# Side-chain edits at an antibody interface with a ThiS family protein

The starting design is an antibody Fv whose heavy chain (HC) and light chain (LC) sit on adjoining patches of a ThiS family protein from Pelotomaculum. All structures and binding effects described here are computed, not measured.

Target sequence: MGSEPASPITVKFKSYVTPSEHVEGFESGKEFPLKLRAAITLEELVQQLFSKNRNHIGFKVVNGKVVKDKVLSDGDLIEIYRLMGGG

Starting design: VH: EVQLVESGGGLVQPGGSLRLSCVASGFTFSDYFMNWVRQAPGKGLEWLSYISSIAGSTYYADSVKGRFTISRDNAKNSMYLQMNSLRAEDTAVYYCVRESSYDDDDDYSGFFDSWGQGTLVTVSS VL: DIVMTQSPLSLPVTPGEPASISCRSSQSLTAIGKNFLDWYLQKPGQSPQLLIYLGSNRFSGVPDRFSGSGSGTDFTLKISRVEAEDVGVYYCMQNLAPDTFGQGTRLEIK

Predicted structure:
Amino acid sequence: MGSEPASPITVKFKSYVTPSEHVEGFESGKEFPLKLRAAITLEELVQQLFSKNRNHIGFKVVNGKVVKDKVLSDGDLIEIYRLMGGG
Amino acid sequence: EVQLVESGGGLVQPGGSLRLSCVASGFTFSDYFMNWVRQAPGKGLEWLSYISSIAGSTYYADSVKGRFTISRDNAKNSMYLQMNSLRAEDTAVYYCVRESSYDDDDDYSGFFDSWGQGTLVTVSS
Amino acid sequence: DIVMTQSPLSLPVTPGEPASISCRSSQSLTAIGKNFLDWYLQKPGQSPQLLIYLGSNRFSGVPDRFSGSGSGTDFTLKISRVEAEDVGVYYCMQNLAPDTFGQGTRLEIK
Repeated sequence: MGSEPASPITVKFKSYVTPSEHVEGFESGKEFPLKLRAAITLEELVQQLFSKNRNHIGFKVVNGKVVKDKVLSDGDLIEIYRLMGGG
Repeated sequence: EVQLVESGGGLVQPGGSLRLSCVASGFTFSDYFMNWVRQAPGKGLEWLSYISSIAGSTYYADSVKGRFTISRDNAKNSMYLQMNSLRAEDTAVYYCVRESSYDDDDDYSGFFDSWGQGTLVTVSS
Repeated sequence: DIVMTQSPLSLPVTPGEPASISCRSSQSLTAIGKNFLDWYLQKPGQSPQLLIYLGSNRFSGVPDRFSGSGSGTDFTLKISRVEAEDVGVYYCMQNLAPDTFGQGTRLEIK
């Protein structure tokens, strides 16, 4: 039927915002491997992990570049940052 | 060569609905994030929403969240804005805007490199 | 939201003289060594057009009399010698978080 089966990927995840969902291996500011059943977008991942506090995320970085969204690839380094408060 | 042409603007009463369209040409539409930006008469620019090039990921300004829906049809090189529960403050020229693409070698900023001519929406009793 | 504040809001300029427009943000726009601040010009009767991205990079086709500078929360657009075709409204925009524009600076020839 389909000629392109979904393949699991592993990303490197680091967040300074605590996910609202339980995430095995998470520690604030510490990179850890996160396994995904298939390639999904960054925004899909964020909605899954930060389902109740998405608005606490300021900006997102993938492989050293600030992005709004990206199709995640095996080995991607994802970093989630909080905006610093205004004065 | 890059062209963005908005349509669907017009006069509508408060509480009404309107659907805007943007037809793109001159580039690979499916590779680009697309945005709506509006400008009330005599006023400044207000960003409203984006839709990603990927799987329809969307984000909205608080002023329109829950009332406006952005969508795209890559087969038709088209983007849409469904506007519901319209208010007088929604009166504006609405621009279709292409966002710069990401790549590994460039300094990306998500800047708006192409703008359509705009379509006027007037919400009045 | 990140609030963007421009000054001045109105800028009458004699042709051939320099002009300077300030943009301040409520939060730092500097991240990962880059400044997430763009400048746009809307000429009378036209749609906006990009001038400067990432704080200081001129977009393709923009004359070199336009330059951007600044970092953190304070950014400046300079026009070294204003020409008649530079008339219009200048907007800064941040795109680190959900995009927001400054209120605009109207540049006019006096």

Numbering runs sequentially along each chain, and residues without an HC or LC prefix belong to the target. The LC covers a hydrophobic patch comprising Phe59, Val61 and Val66, and reaches Leu83 and Met84. HC CDR-H2 lies against Thr41, Glu43, Arg54 and the loop around Asp69. In that loop, Lys68 forms salt bridges with HC Glu99 and LC Asp99. Each variant is compared with the parent sequence, the best design up to that point.

## 1. HC F33M/A55R

HC Phe33, in CDR-H1, rests against Asp69, while HC Ala55, in CDR-H2, has no lasting contact with the target. Predicted binding improves after F33M/A55R, and both edits enter the parent sequence.

HC Met33 lies along Lys68. HC Arg55 reaches Thr41, hydrogen-bonds to the Ala39 backbone and forms a salt bridge with Glu44. A long cationic side chain plausibly suits this acidic spot, although the variant does not separate the two edits.

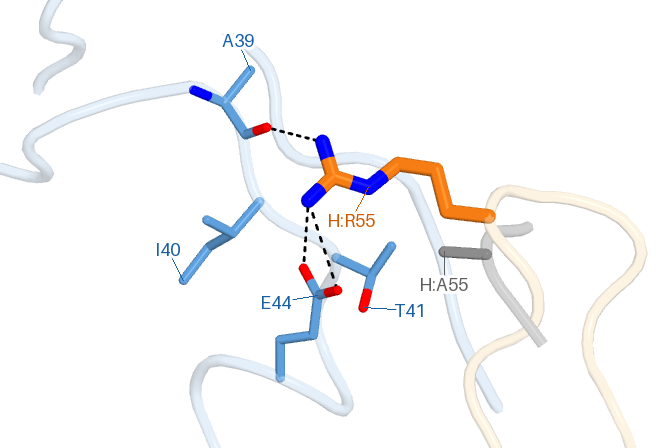
HC A55R beside Ala39, Thr41 and Glu44, with the old side chain in gray, the new one in orange and target residues in blue. Dashes in these pictures mark polar contacts in a single prediction; the description keeps to bonds found in a majority of the models.

## 2. HC S109Q

HC Ser109, in CDR-H3, touches Val66. When S109Q is introduced, modelled binding holds steady, and the parent sequence is retained. The longer glutamine meets Val67 and Lys68 instead, apparently trading one contact for others of similar worth.

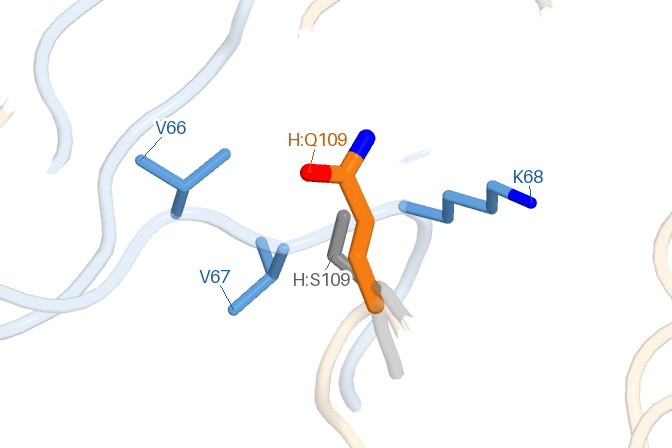
HC S109Q with Val66, Val67 and Lys68.

## 3. HC S57D

HC Ser57, in CDR-H2, hydrogen-bonds to Thr41 and Asp69 and lies against Glu43. The variant containing S57D is predicted to bind far more loosely and is set aside.

No reliable pose emerges, so its contacts are unknown. A carboxylate between Glu43 and Asp69 would probably be repelled, and it could not donate hydrogen bonds as the serine hydroxyl does.

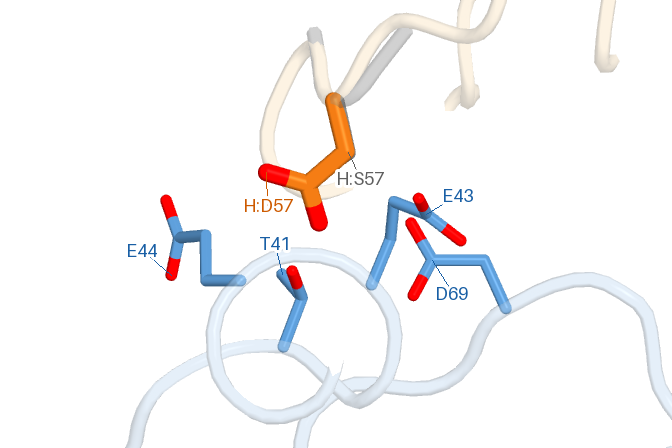
HC S57D laid onto the earlier design's pose, near Thr41, Glu43 and Asp69.

## 4. HC R55A and LC P98N

HC Arg55 engages Ala39, Thr41 and Glu44, whereas LC Pro98, in CDR-L3, only grazes Gly58. In the model, this pair seems to hurt binding, and it is dropped.

HC Ala55 scarcely reaches Thr41 and Glu44, and LC Asn98 holds no contact. Loss of the salt bridge is a likely cause, though replacing the rigid proline may also matter.

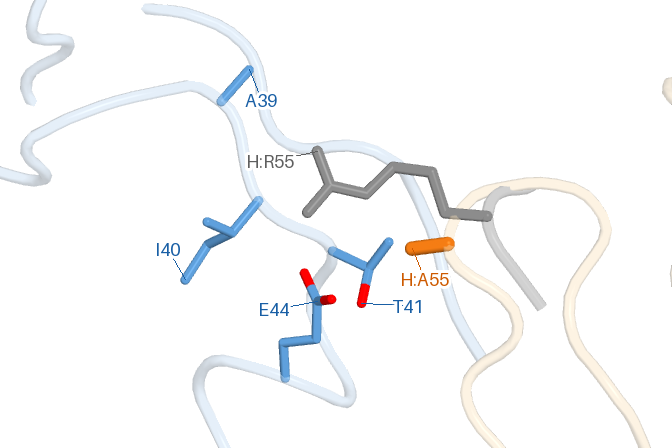
HC R55A with Ala39, Thr41 and Glu44.

## 5. HC S57Y and LC A97S

HC Ser57 bonds to Thr41 and Asp69, and LC Ala97, in CDR-L3, touches Leu83. Taken together, the edits appear to disfavor predicted binding strongly, and neither is kept.

HC Tyr57 lies against Glu43 and Gln47 without either of the serine's hydrogen bonds, while LC Ser97 bonds to the Gly58 backbone. The LC edit's share is unknown, but both replacements of HC Ser57 are consistent with a site that needs a small hydrogen-bond donor.

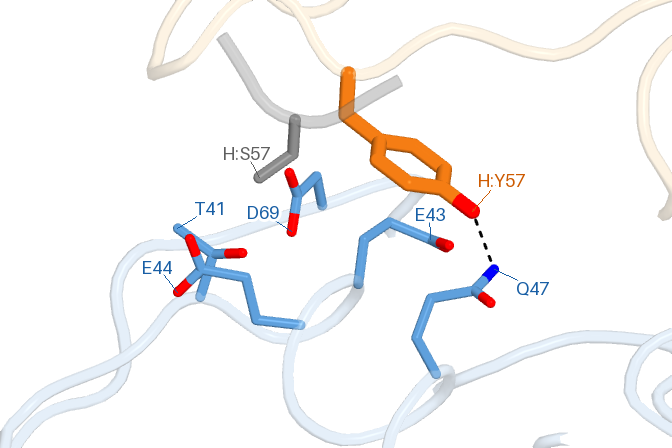
HC S57Y with Thr41, Glu43, Gln47 and Asp69.

## 6. LC F36M

LC Phe36, in CDR-L1, covers Val66. Computed binding deteriorates after F36M, so the phenylalanine stays.

Methionine still reaches Val66, but a flexible chain probably covers it less well than a flat, rigid ring. The hydrogen bond from HC Arg55 to Ala39 also disappears.

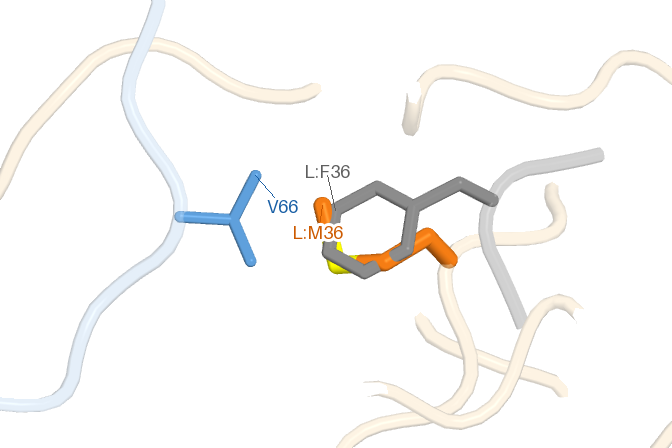
LC F36M beside Val66.

## 7. HC D104G/D107S

In CDR-H3, HC Asp104 forms a salt bridge with Lys65, and HC Asp107 brushes Val67. With D104G/D107S introduced, predicted binding holds steady, and the parent sequence is unchanged.

HC Gly104 loses the contact, while HC Ser107 meets Lys70. Either the salt bridge contributes little, as is common for exposed ion pairs, or the new contact offsets its loss.

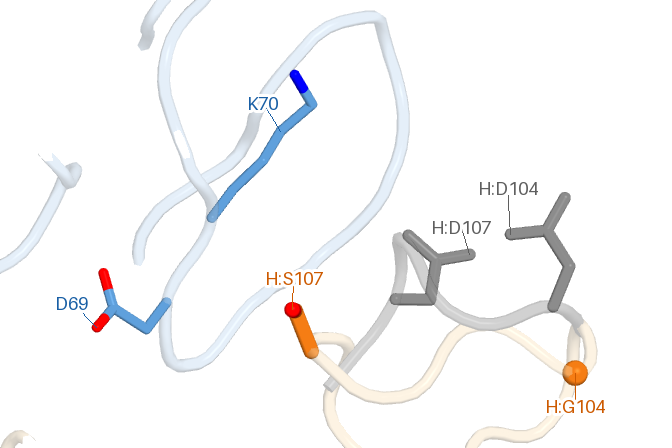
HC D107S, from D104G/D107S, near Asp69 and Lys70, with the old binder laid onto the new pose.

## 8. HC R55L and LC N95S

HC Arg55 pairs with Glu44 and bonds to Ala39, while LC Asn95, in CDR-L3, has no consistent partner. The variant containing both edits is expected to bind much more loosely and is discarded.

The pose shifts, with HC Leu55 against Ile40 and Thr41 and LC Ser95 still unengaged. Like alanine, leucine cannot pair with Glu44, which suggests that the charge matters. Both replacements, however, come with an LC edit.

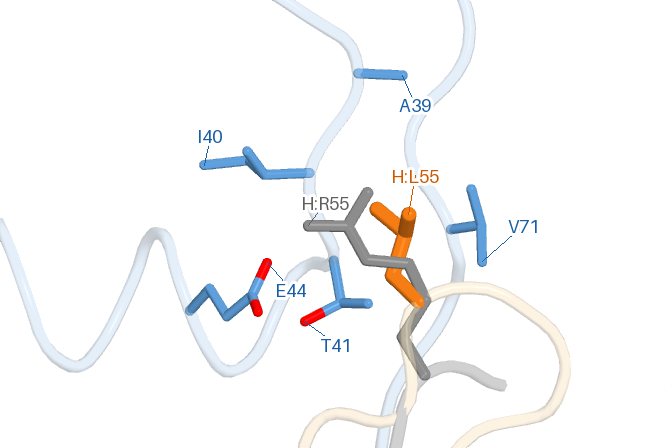
HC R55L with Ala39, Ile40, Thr41 and Glu44.

## 9. HC Y102D and LC I32V

HC Tyr102, in CDR-H3, makes no persistent contact in the parent sequence, and LC Ile32, in CDR-L1, touches Val61. This pair seems to help modelled binding, and both edits are carried forward.

LC Val32 meets Gly64 as well as Val61. HC Asp102 has no direct partner, but HC Asp106 now touches Lys70, and HC Asp107 makes a backbone hydrogen bond with Lys68. The smaller valine may fit more closely, or the added negative charge may suit the lysine-rich loop.

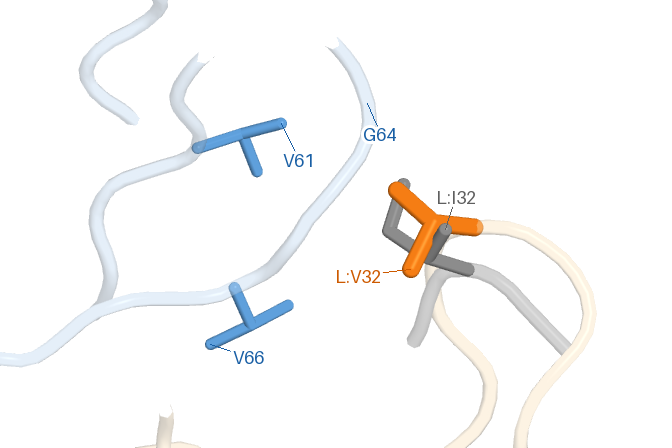
LC I32V with Val61, Gly64 and Val66.

## 10. HC Y108E

HC Tyr108, in CDR-H3, lies against Lys65 and Val67. Taken on its own, Y108E appears to favor predicted binding, and it joins the parent sequence.

HC Glu108 keeps only the Lys65 contact. Nearby, HC Asp105 gains a salt bridge to Lys65, HC Ser109 hydrogen-bonds to Lys68, and LC Val32 reaches Val66, although LC Asp99 loses its bridge to Lys68. The benefit probably comes from a resettled, more acidic loop facing the lysines, since the glutamate forms no salt bridge itself.

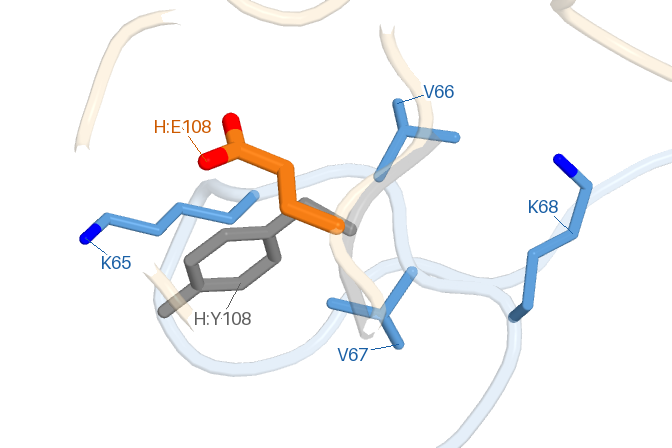
HC Y108E with Lys65, Val66, Val67 and Lys68.

## 11. HC Y59Q and LC L96F

HC Tyr59, in CDR-H2, rests against Arg54, and LC Leu96, in CDR-L3, spans Phe59 and Val66. Computed binding deteriorates after these edits, and neither is adopted.

HC Gln59 only skims Glu43, Arg54 and Lys68. LC Phe96 keeps both of the leucine's partners, while HC Asp107 loses its backbone bond to Lys68. Removing the ring from Arg54 may be responsible, as may the added bulk at the hydrophobic patch.

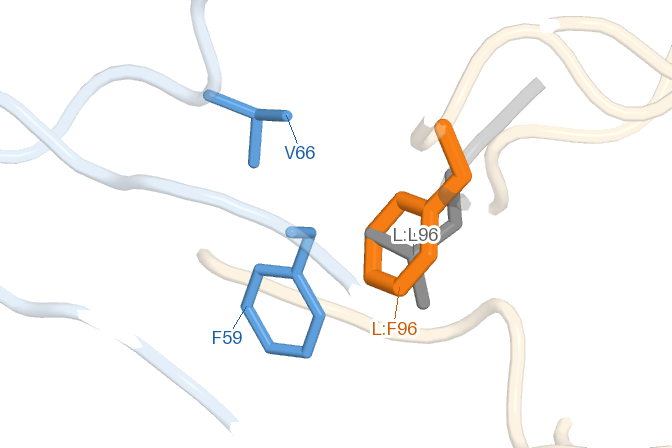
LC L96F with Phe59 and Val66.

## 12. HC M33W and LC V32N

HC Met33 lies along Lys68, and LC Val32 contacts Val61, Gly64 and Val66. When both edits are introduced, predicted binding declines, so the parent sequence stands.

HC Trp33 touches Lys68 and Asp69. LC Asn32 hydrogen-bonds to the Gly64 backbone but leaves both valines. One polar bond may be a poor exchange for that hydrophobic contact, though the large indole could also disturb its neighbors.

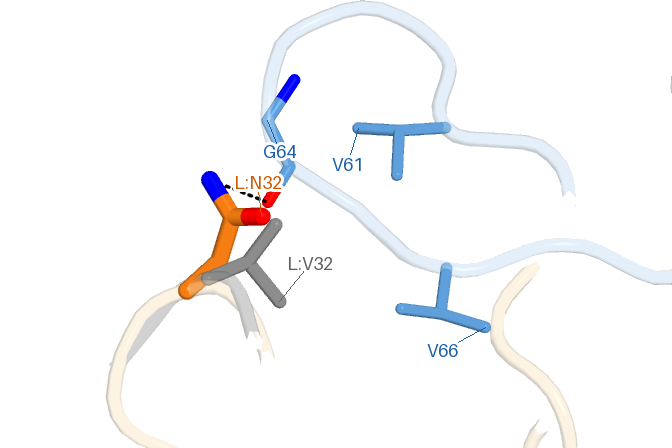
LC V32N with Val61, Gly64 and Val66.

## 13. HC S109Q

In the present parent sequence, HC Ser109 touches Val66, shares a backbone hydrogen bond with it and also bonds to Lys68. The variant containing S109Q is predicted to bind more loosely and is not kept.

Glutamine preserves the backbone bond and touches Val66, Val67 and Lys68. Both its position and LC Asn95 lose their hydrogen bonds to Lys68, while LC Asp99 regains its salt bridge. This edit was neutral in variant 2, so its effect evidently depends on the surrounding sequence.

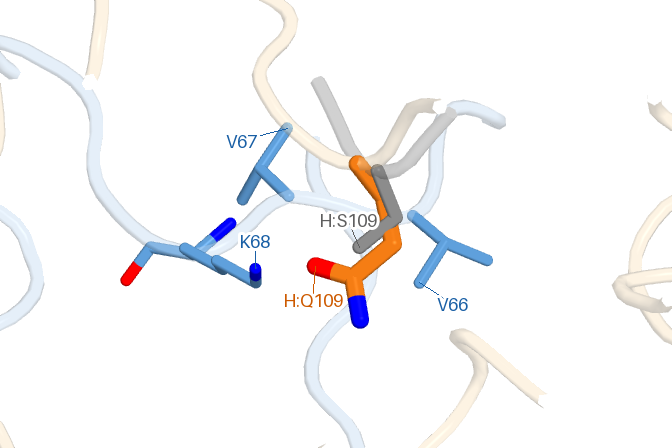
HC S109Q with Val66, Val67 and Lys68.

## 14. HC S52R/I54L

In CDR-H2, HC Ser52 lightly touches Asp69, and HC Ile54 lies against Lys70. S52R/I54L seems to hurt modelled binding severely and is dropped.

HC Arg52 meets Asp69 without forming a salt bridge, and HC Leu54 loses hold of the target. HC Asp107 also gives up its contacts with Lys68 and Asp69. Crowding by the arginine and the altered branching of leucine are both plausible causes.

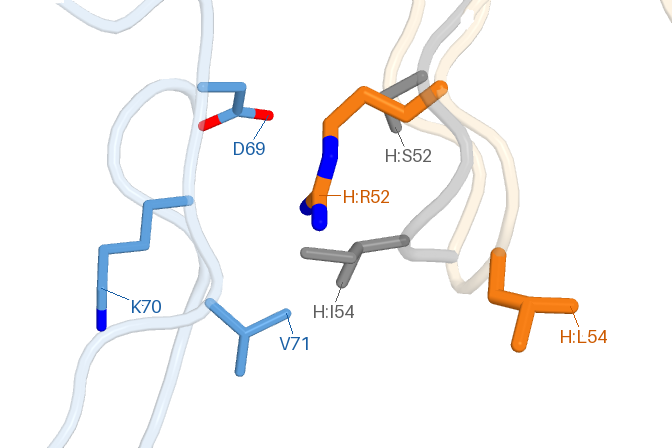
HC S52R/I54L near Asp69, Lys70 and Val71, with the old binder laid onto the new pose.

## 15. HC Y59F

HC Tyr59 rests against Arg54. Taken on its own, Y59F appears neutral for predicted binding, and tyrosine is retained.

Phenylalanine keeps the Arg54 contact, so the hydroxyl seems dispensable. Together with variant 11, this suggests that the aromatic ring is the useful part.

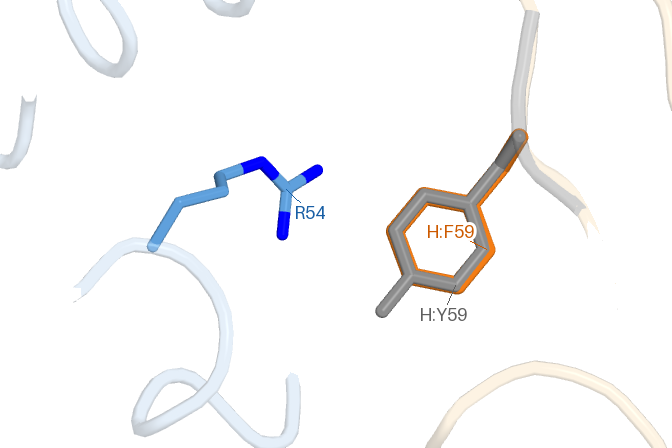
HC Y59F beside Arg54.

## 16. HC S109R

HC Ser109 bonds to the Val66 backbone and to Lys68. Computed binding remains comparable after S109R, and the parent sequence stays.

Arginine keeps the backbone bond but brings positive charge close to Lys68. The hydrogen bonds to Lys68 that glutamine lost are absent here too, as is the HC Asp105 salt bridge, while HC Asp106 gains Lys70. These contacts do not explain why arginine is tolerated where glutamine is not.

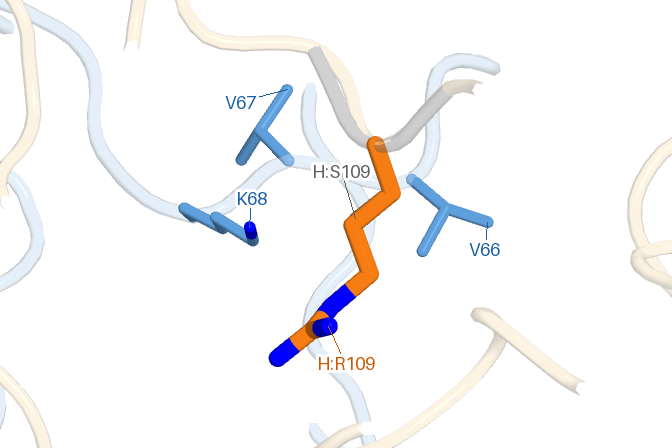
HC S109R with Val66, Val67 and Lys68.

## 17. HC Y50S/D105Y

HC Tyr50, in CDR-H2, flanks Lys68, and HC Asp105 pairs with Lys65. When Y50S/D105Y is introduced, predicted binding declines, and the variant is set aside.

HC Ser50 hardly reaches Lys68. HC Tyr105 bonds to Asn63 and touches Lys65, Val67 and Lys70, but the salt bridge is gone, and LC Lys34 now lies near Lys65, a like charge. Since variant 16 loses the same bridge without penalty, uncovering Lys68 may matter more.

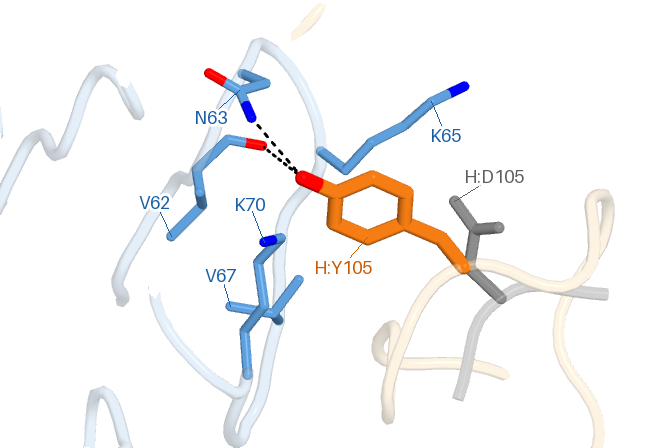
HC D105Y with Asn63, Lys65, Val67 and Lys70.

## 18. HC S109G and LC V32I

HC Ser109 holds Val66 and Lys68, while LC Val32 meets Val61, Gly64 and Val66. The variant containing both edits is expected to bind far more loosely and is discarded.

HC Gly109 detaches, losing even the backbone bond that glutamine and arginine keep, and LC Ile32 touches only Val66. Glycine may make CDR-H3 too flexible, though the return to isoleucine could share the cost.

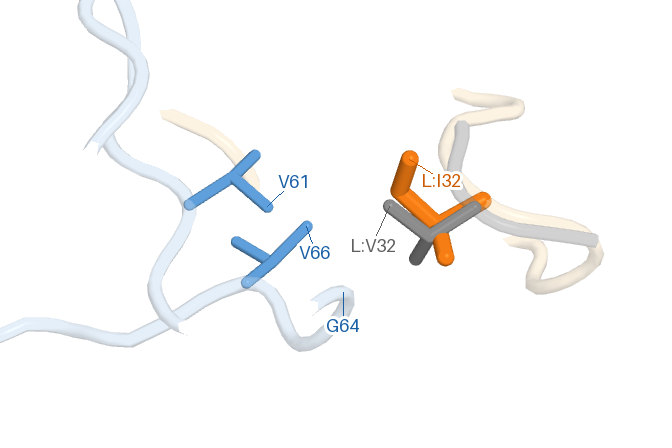
LC V32I with Val61, Gly64 and Val66.

## The final design and the target's preferences

The best design is variant 10, which carries HC F33M/A55R/Y102D/Y108E and LC I32V. It is predicted to bind far better than the starting design, with a confidently modelled interface.

Final design: VH: EVQLVESGGGLVQPGGSLRLSCVASGFTFSDYMMNWVRQAPGKGLEWLSYISSIRGSTYYADSVKGRFTISRDNAKNSMYLQMNSLRAEDTAVYYCVRESSDDDDDDESGFFDSWGQGTLVTVSS VL: DIVMTQSPLSLPVTPGEPASISCRSSQSLTAVGKNFLDWYLQKPGQSPQLLIYLGSNRFSGVPDRFSGSGSGTDFTLKISRVEAEDVGVYYCMQNLAPDTFGQGTRLEIK

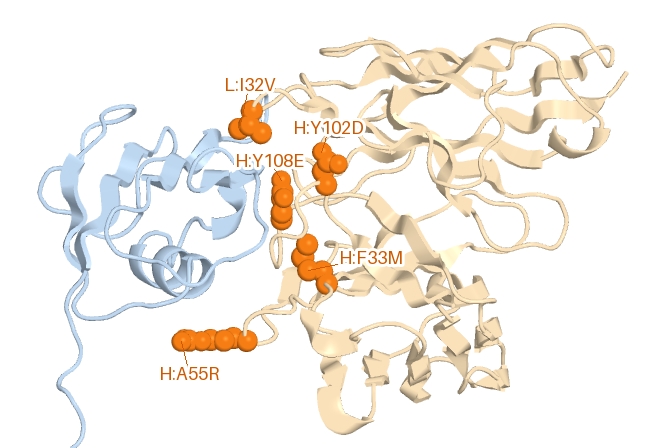
The final complex, with the target in pale blue, the binder in pale orange and side chains that differ from the start as orange spheres.

The predictions favor an acidic CDR-H3 against the loop from Lys65 to Lys70, including HC Glu108, although individual salt bridges to Lys65 seem expendable. Lys68 is central, flanked by HC Met33 and HC Tyr50, paired with HC Glu99 and hydrogen-bonded by HC Ser109 and LC Asn95. HC Asp107 and HC Ser109 also bond to this loop's backbone.

In CDR-H2, the predictions favor arginine at HC 55 for Glu44, a small hydroxyl at HC 57 for Asp69 and an aromatic ring at HC 59 for Arg54. The patch of Phe59, Val61 and Val66 appears best served by nonpolar side chains, namely LC Val32, LC Phe36 and LC Leu96.

The clearest edits to avoid, on these predictions, are an acid at HC 57, methionine at LC 36 and glutamine at HC 109 in the final sequence. Evidence from paired edits also argues against bulk at HC 52 or HC 57, an uncharged residue at HC 55, glycine at HC 109 and a polar side chain at LC 32.